Shaping a minibinder for CheD

The target is CheD from Rheinheimera, a glutamine deamidase that modifies bacterial chemoreceptors.

Target sequence: MIANIRARTVHLAPGDFISGTAQDCTVITVLGSCVAMVLWHAPSRFFACCHFVCVSNNQPQAGSYMPDGRYGDQILPHFWQLVQKKAIPLAELQVRLCGGAGSQKSQKLVPSFQVGQLNAEYALQFCRSHGLRAELLGFGGEQGIKLRFETADGSVQIRQLTDPQTGRAGSGG

The starting design is a 66-residue minibinder: MKVSKKELKELKKELRKLEKQKDAVERLSEYVKKNYGDEDPSDEIFLFIDNYMARYLTVKKIVRSN

Here is the predicted structure of the unmutated complex.
């Protein structure tokens, strides 16, 4: 019996990322203030997905050249290099941005500061500066989301996560 | 990012609180990742972990920069 064939599910925790070519799996991640960039190229079956937590650690590199997926300024350039190495035409590349939700509590600590907004703004600027046309799916807003990415066909499904404290999103405010 | 002295004092207090929780949250993250997946009530736990990490790393960065 092949008990594990049916569940090729990969969960990305904060800072995790995955990339590959022609490998069928379901990528799952839950995003609050963090941002995922999802790449898919149908002709080559290339895919990538990340879950970055904040833009930069401001730290000098510790001599490591591997990207730290917790930081947008490391994982997004790494994904860009993968696309360039595979010579993928940008017109054929599907780029999606997900997550980056705002938080009212973050604003109370530092009123001019929102973690999700900073992450979202960085991802958008990265796309602009690299000629990437991103589709925004469950991006920004006030609610966390659950993302499901099927690498077999490139589909991305988003589900809003209801705030347990309120329980009644959108009923009348 | 620059913050006021009062804001920095509050952020340092928050950072200490977050650092006290760090090991427990990391163990929770590894447990949930190993034992749960796609179909599971762990969505709330994963969202908590996501928000914790975002808050921790961001506050840490601001404090270090000031």
């Amino acid at each position: 019996m092949i008990a594990n064939i049916r569940a090729r599910t990969v969960h990305l925790a904060p800072g995790d990322f995955i990339s590959g070519t022609a490998q069928d799996c379901t990528v799952i991640t839950v995003l609050g203030s963090c941002v995922a960039m999802v790449l898919w190229h149908a002709p080559s079956r290339f895919f990538a997905c990340c879950h970055f937590v904040c833009v930069s650690n401001n730290q000098p590199q510790a001599g490591s050249y591997m990207p730290d997926g917790r930081y947008g300024d490391q994982i997004l350039p790494h994904f860009w290099q993968l696309v360039q190495k595979k010579a993928i035409p940008l017109a054929e590349l599907q780029v999606r941005l997900c997550g980056g939700a705002g938080s009212q509590k973050s604003q109370k600590l530092v009123p001019s500061f929102q973690v999700g907004q900073l992450n979202a703004e960085y991802a958008l600027q990265f796309c602009r500066s690299h000629g990437l046309r991103a589709e925004l799916l469950g991006f920004g807003g006030e609610q966390g989301i659950k993302l499901r990415f099927e690498t077999a066909d490139g589909s991305v499904q988003i589900r809003q996560l209801t705030d347990p404290q309120t329980g009644r999103a959108g009923s009348g405010g | 990012m620059k913050v006021s002295k009062k804001e920095l004092k509050e952020l340092k207090k928050e950072l200490r609180k977050l650092e006290k929780q760090k090991d427990a949250v990391e163990r929770l993250s590894e447990y949930v990742k190993k034992n749960y997946g796609d179909e599971d009530p762990s969505d709330e736990i994963f969202l908590f972990i996501d928000n914790y990490m975002a808050r921790y790393l961001t506050v840490k960065k601001i404090v270090r920069s000031n």

The site centres on a target loop, G32 to C34, with P14, V30 and V53 nearby, and the binder's second helix lies across it. All structures here are computed, and so are the effects on binding; nothing is measured. Each variant changes binder residues in the parent, the best design so far, and is compared with it.

1. What does L47E+N51T+R55V+L57I do? L47 touches target V30, N51 hydrogen-bonds to the target S33 backbone, R55 grazes target L109, and L57 meets target V53, C54, R70 and Y71. Result: the modelled interaction gets much weaker, so the parent stays. E47 shifts to target L161, T51 loses the bond, and I57 reaches only target V53 and R70. Any of these losses could contribute.

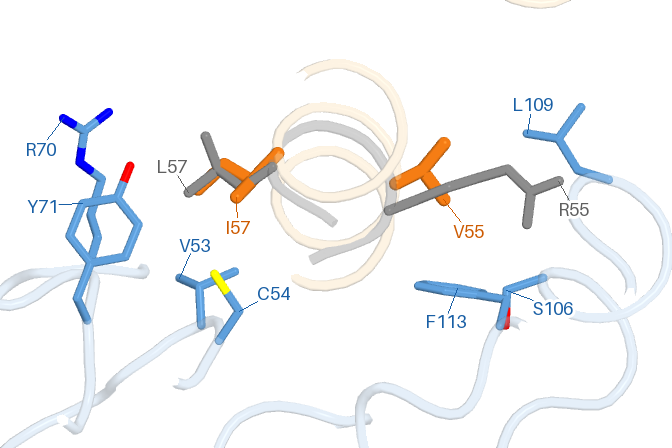
L57I and R55V with target V53, R70, Y71 and L109; old side chains are gray, new ones orange and target residues blue. Throughout, dashed lines are the polar contacts of just the one model drawn; some don't hold up in repeat predictions, and the text doesn't count them.

2. Does K9R matter, given that K9, in the first helix, has no lasting contact with the target? Result: it is predicted to be harmless but is not kept. R9 also stays clear, and preserves the charge.

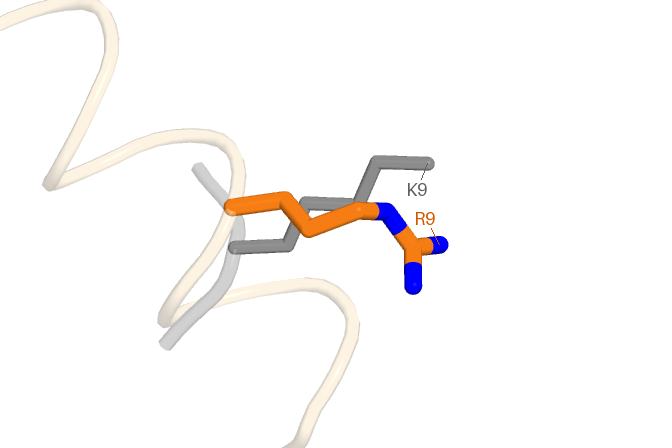
K9R, with no target residue near enough to draw.

3. How does A54I fare, where alanine only brushes target S33, C34, V53 and V115? Result: expected affinity is about the same, and the parent stays. I54 settles against those residues, but binder D50 loses its bond to the target S33 backbone and binder S65 its bond to target N58. The gains and losses may cancel.

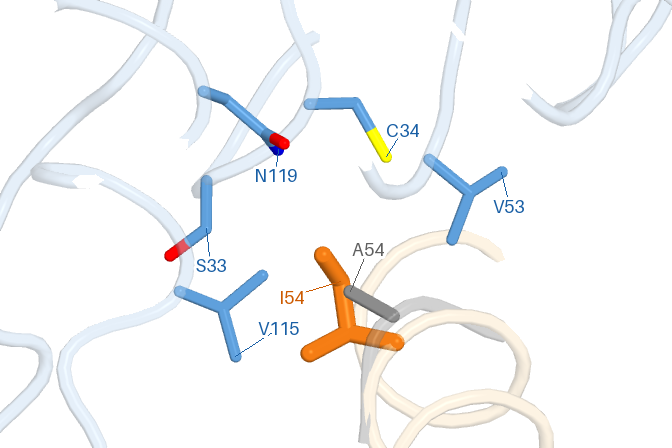
A54I with target S33, C34, V53 and V115.

4. What about E7Q, at a glutamate that skims target V110? Result: the modelled interaction holds steady, so the change is dropped. Q7 skims target P111 instead, suggesting that this peripheral charge matters little.

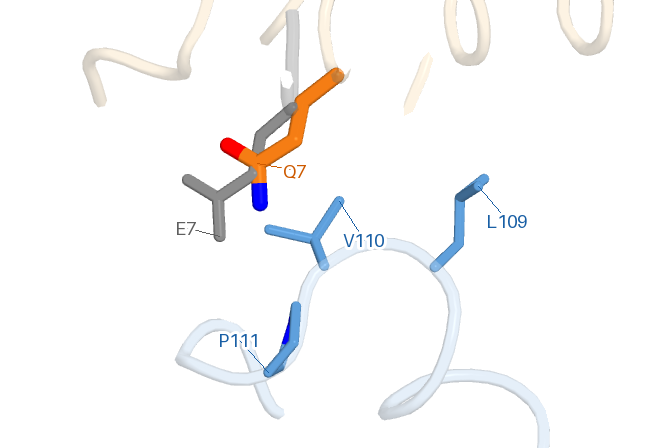
E7Q with target L109, V110 and P111.

5. What follows from M1L+V3F+F46L+L47P? M1 touches target F113, V3 has no regular partner, F46 covers target H11 and V30, and L47 also meets target V30. Result: the set is predicted to diminish binding and is discarded. F3 reaches target V110 and F113, but L46 loses target H11, and binder D43 loses its salt bridge to target K146. Proline may also strain the helix, though no change is tested alone.

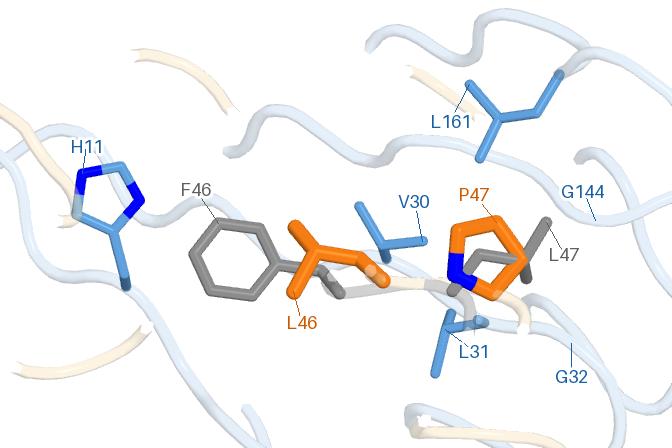
L47P and F46L with target H11, V30 and L161.

6. How does E14A+D38W+D50S+R64A compare? E14 touches target L109, while D38 and R64 graze target K146 and Q59 respectively. D50 hydrogen-bonds to target H51 and the backbone of target G32 and S33. Result: this variant is expected to reduce affinity, and the parent stays. W38 spreads over target I28, K146 and R159, but A14 and A64 lose contact and S50 retains only target H51. Serine's failure to reach the loop is one plausible cost.

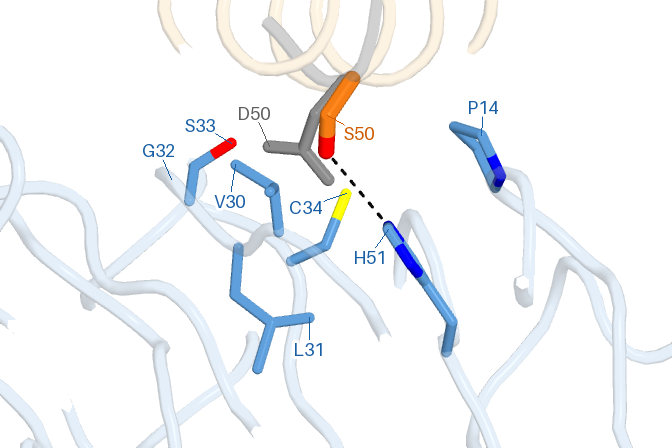
D50S with target G32, S33, C34 and H51.

7. What happens with L11T+S29G+D38N+E44V? L11 rests on target V110 and E44 on target P164; S29 and D38 lightly touch target A13 and K146 respectively. Result: the combination is predicted to be very harmful and is dropped. The variant cannot be placed reliably on the target, so contacts offer no explanation. Glycine and valine might destabilize the helices.

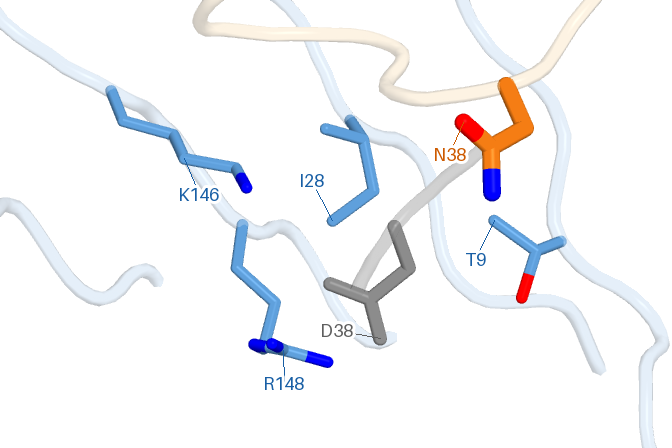
D38N, overlaid on the parent's pose, with target T9, I28, K146 and R148.

8. What does E44K do, reversing a charge beside target P164? Result: the modelled interaction gets far weaker, and E44 stays. K44 still touches target P164, so the contacts do not explain this. Both variants that replace E44 fare poorly, hinting that its negative charge matters.

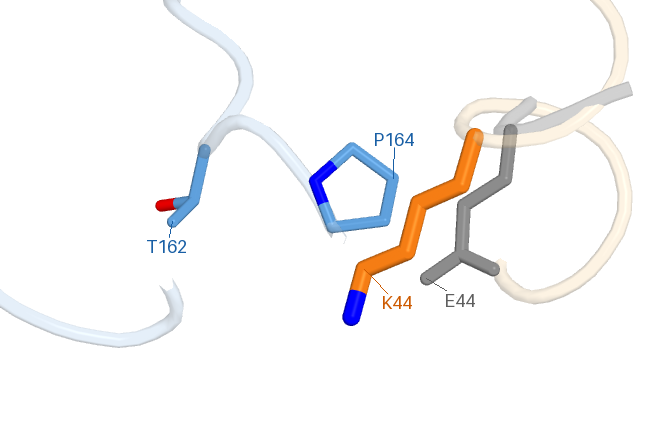
E44K with target T162 and P164.

9. Does R55K make a difference, where arginine brushes target K105, S106 and L109? Result: predicted binding is essentially unchanged, so the parent stays. K55 brushes the same stretch, probably making it an equivalent positive side chain.

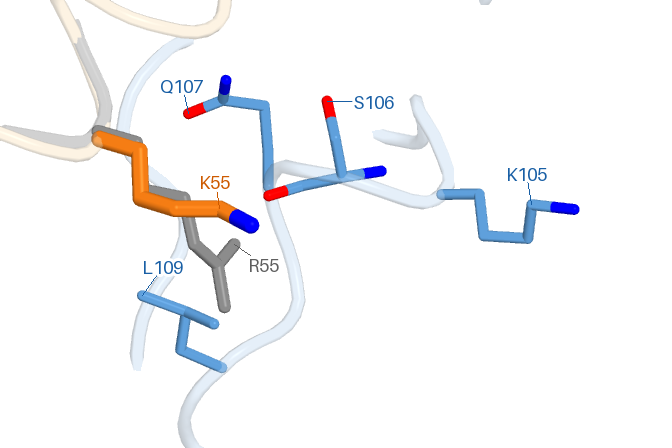
R55K with target K105, S106, Q107 and L109.

10. What about K61F, where lysine lies along target S56 and N58? Result: it is predicted to boost binding and becomes the parent. F61 also reaches target N57, while binder D50 and A54 settle against target G32 and S33. A rigid, flat ring may cover this polar loop better than a flexible lysine.

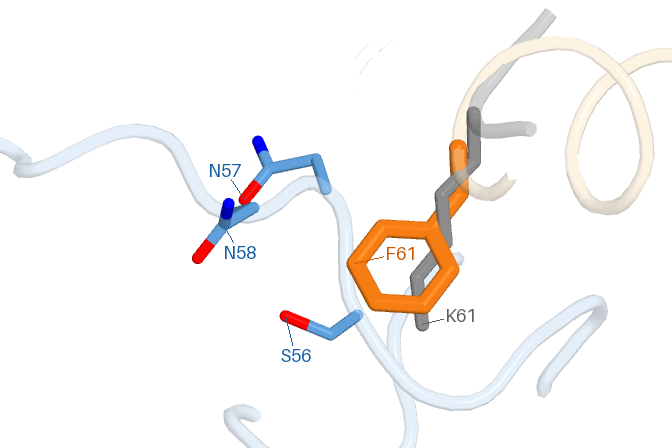
K61F with target S56, N57 and N58.

11. How does Y36K+F46W+I49V+F61K fare? In this parent, Y36 hydrogen-bonds to target H11, F46 touches target V30, I49 grazes target P14, and F61 covers target S56 to N58. Result: expected affinity stays level, and nothing is carried forward. K36 loses its contact and K61 gives up target N57, while V49 meets target P14 and W46 adds target A13 and P14. Opposing effects could be hiding one another.

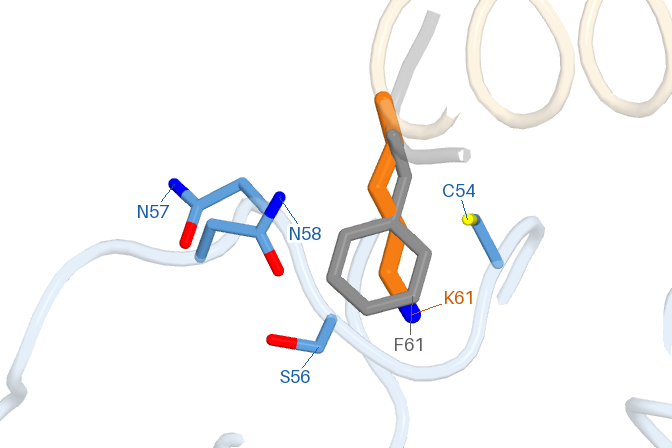
F61K with target C54, S56, N57 and N58.

12. What does D50Q do? D50 now hydrogen-bonds to target H51 and the backbone of target G32, S33 and C34. Result: it is expected to reduce affinity sharply, so D50 stays. Q50 bonds to the backbone of target V30, G32 and C34 but loses target S33 and H51. In this parent, a short carboxylate seems to suit the loop better than a longer, neutral amide.

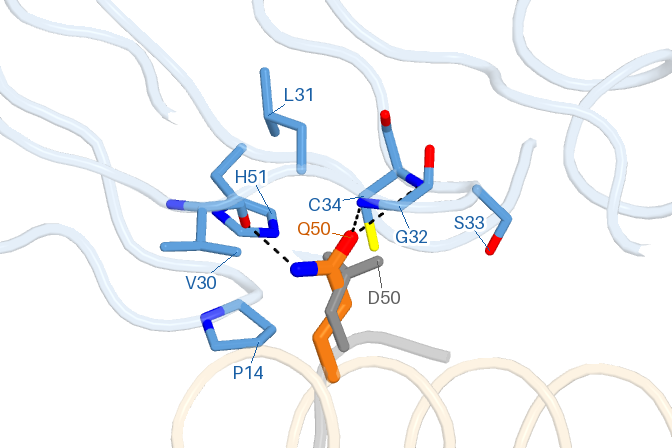
D50Q with target V30, G32, S33, C34 and H51.

13. What does F46W do alone, starting from a ring that touches target V30? Result: the modelled interaction gets stronger, and this variant becomes the parent. W46 covers target H11, A13, P14 and V30 and hydrogen-bonds to H11. Tryptophan's broader ring and NH group probably suit this partly polar patch, a benefit the other changes in variant 11 apparently mask.

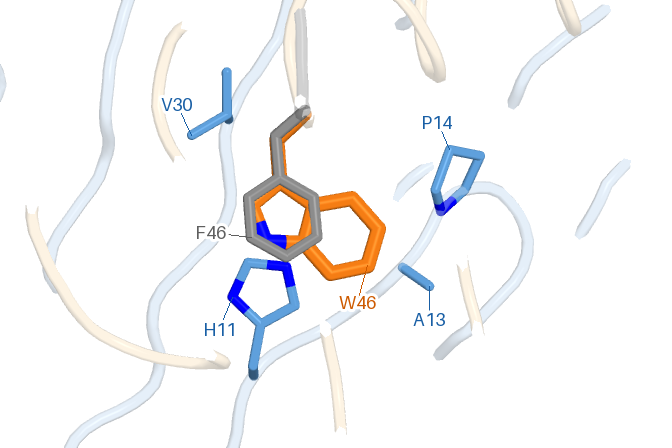
F46W with target H11, A13, P14 and V30.

14. What follows from S29Y+D38E+D40E+L57Y? S29 grazes target A13, D38 touches target T9, D40 has no regular partner, and L57 meets target V53, C54, R70 and Y71. Result: the set is expected to enhance affinity and is carried forward whole. Y29 covers target A13 and P14 and hydrogen-bonds to the latter's backbone. Y57 keeps leucine's contacts and adds a hydrogen bond to target R70. Neither glutamate holds a contact, so the tyrosines are plausible contributors, though neither is tested alone.

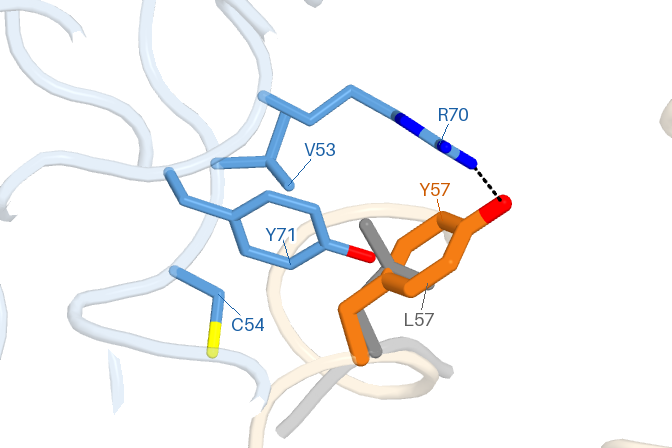
L57Y with target V53, C54, R70 and Y71.

15. How does E10I+A54R+F61T+I62F compare? E10 and I62 skim target V110 and L118 respectively, A54 sits against target S33, and F61 covers target C54 and S56 to N58. Result: it is predicted to diminish binding greatly, and the parent stays. R54 bonds to target S33 while binder N51 loses a bond there, F62 meets target F113, and T61 gives up target C54 and S56. Crowding by arginine or loss of the ring at 61 may contribute.

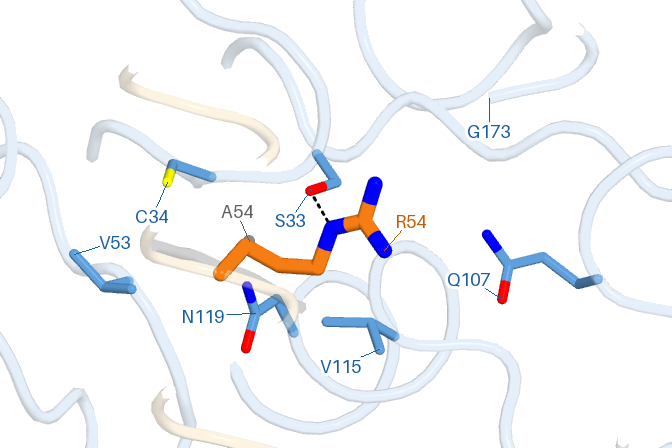
A54R with target S33, C34, V53 and V115.

16. What happens with K6H+W46Q+D50Q+R64T? K6 has no lasting contact, R64 brushes target Q59, W46 covers the patch around target P14, and D50 bonds to the central target loop. Result: the set is predicted to be harmless but is not adopted. Q46 keeps only target V30, Q50 bonds to the backbone of target G32 and C34, and binder E40 gains a salt bridge to target K146. That bridge, or room freed at 46, might compensate; the cost of D50Q appears to depend on context.

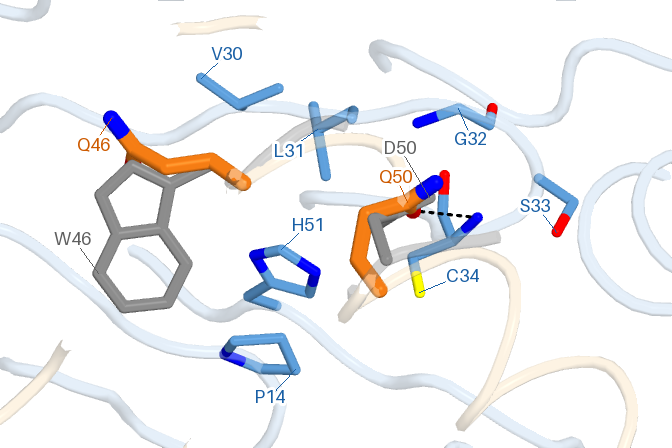
D50Q and W46Q with target P14, V30, G32, C34 and H51.

17. What about L11M+K33L+Y36L+D50F? L11 touches target V110, K33 forms a salt bridge with target D16, Y36 rests on target T9 and H11, and D50 bonds to the central target loop. Result: the modelled interaction gets much weaker, so the parent stays. M11 adds target F113, but L33 and L36 lose contact, and F50 lies against target A13, P14 and H51 without hydrogen bonds. Losing these polar pairings is a likely cost.

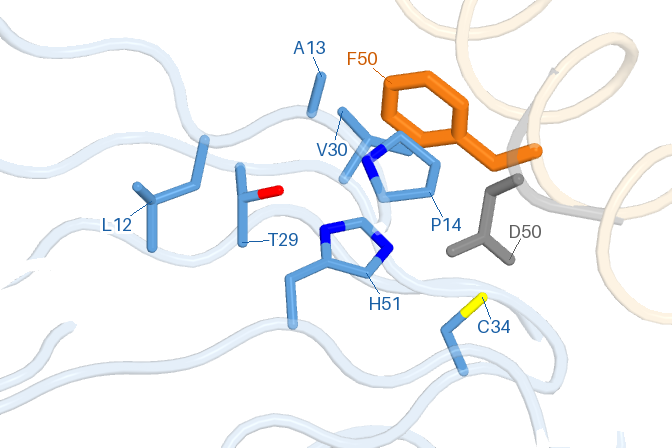
D50F with target A13, P14, C34 and H51.

18. What does T58I do, where threonine touches target V115? Result: it is predicted to be harmful, and T58 stays. I58 adds target C54 and L118, so the contacts do not explain the decline. The larger side chain may fit awkwardly.

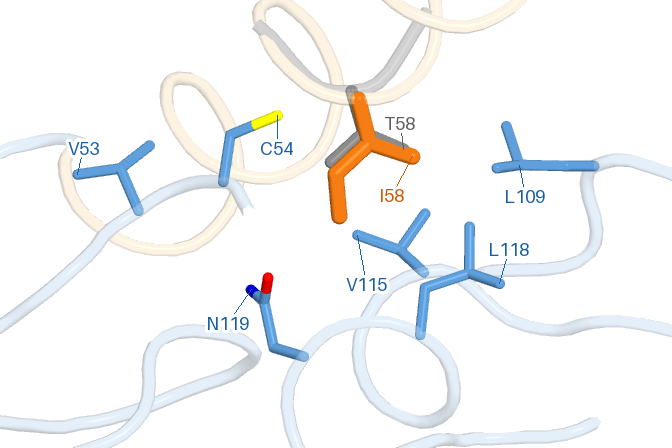
T58I with target C54, V115 and L118.

The best design is variant 14, which carries S29Y+D38E+D40E+F46W+L57Y+K61F. Its modelled interaction is much stronger than the starting design's, and its interface is predicted with confidence.

Final sequence: MKVSKKELKELKKELRKLEKQKDAVERLYEYVKKNYGEEEPSDEIWLFIDNYMARYYTVKFIVRSN

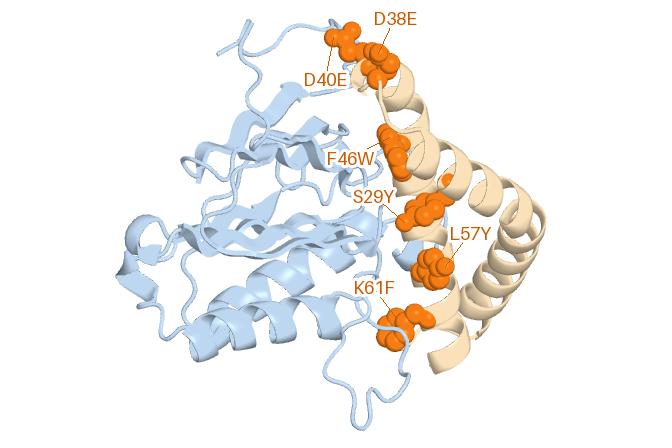
The final complex, with the target pale blue, the binder pale orange and side chains that differ from the start as orange spheres.

The predictions favor a polar centre flanked by aromatic rings on the binder's second helix. Aspartate at 50 and asparagine at 51 hydrogen-bond to the target's G32 to C34 loop. Tryptophan at 46, over target H11 to V30, and phenylalanine at 61, along target S56 to N58, each have support from a single change. Tyrosines at 29 and 57, facing target P14 and R70, are supported only as part of a set. The best design also retains salt bridges from binder D43 to target K146 and R159, and from binder K33 to target D16.

The predictions argue against lysine at binder position 44, isoleucine at 58 and, in most settings tried, replacing aspartate at 50. Extra bulk at 54 and conservative swaps at 7, 9 and 55 bring no expected gain. Added contact seems most useful when it leaves the central hydrogen bonds intact, and even then it does not assure stronger predicted binding.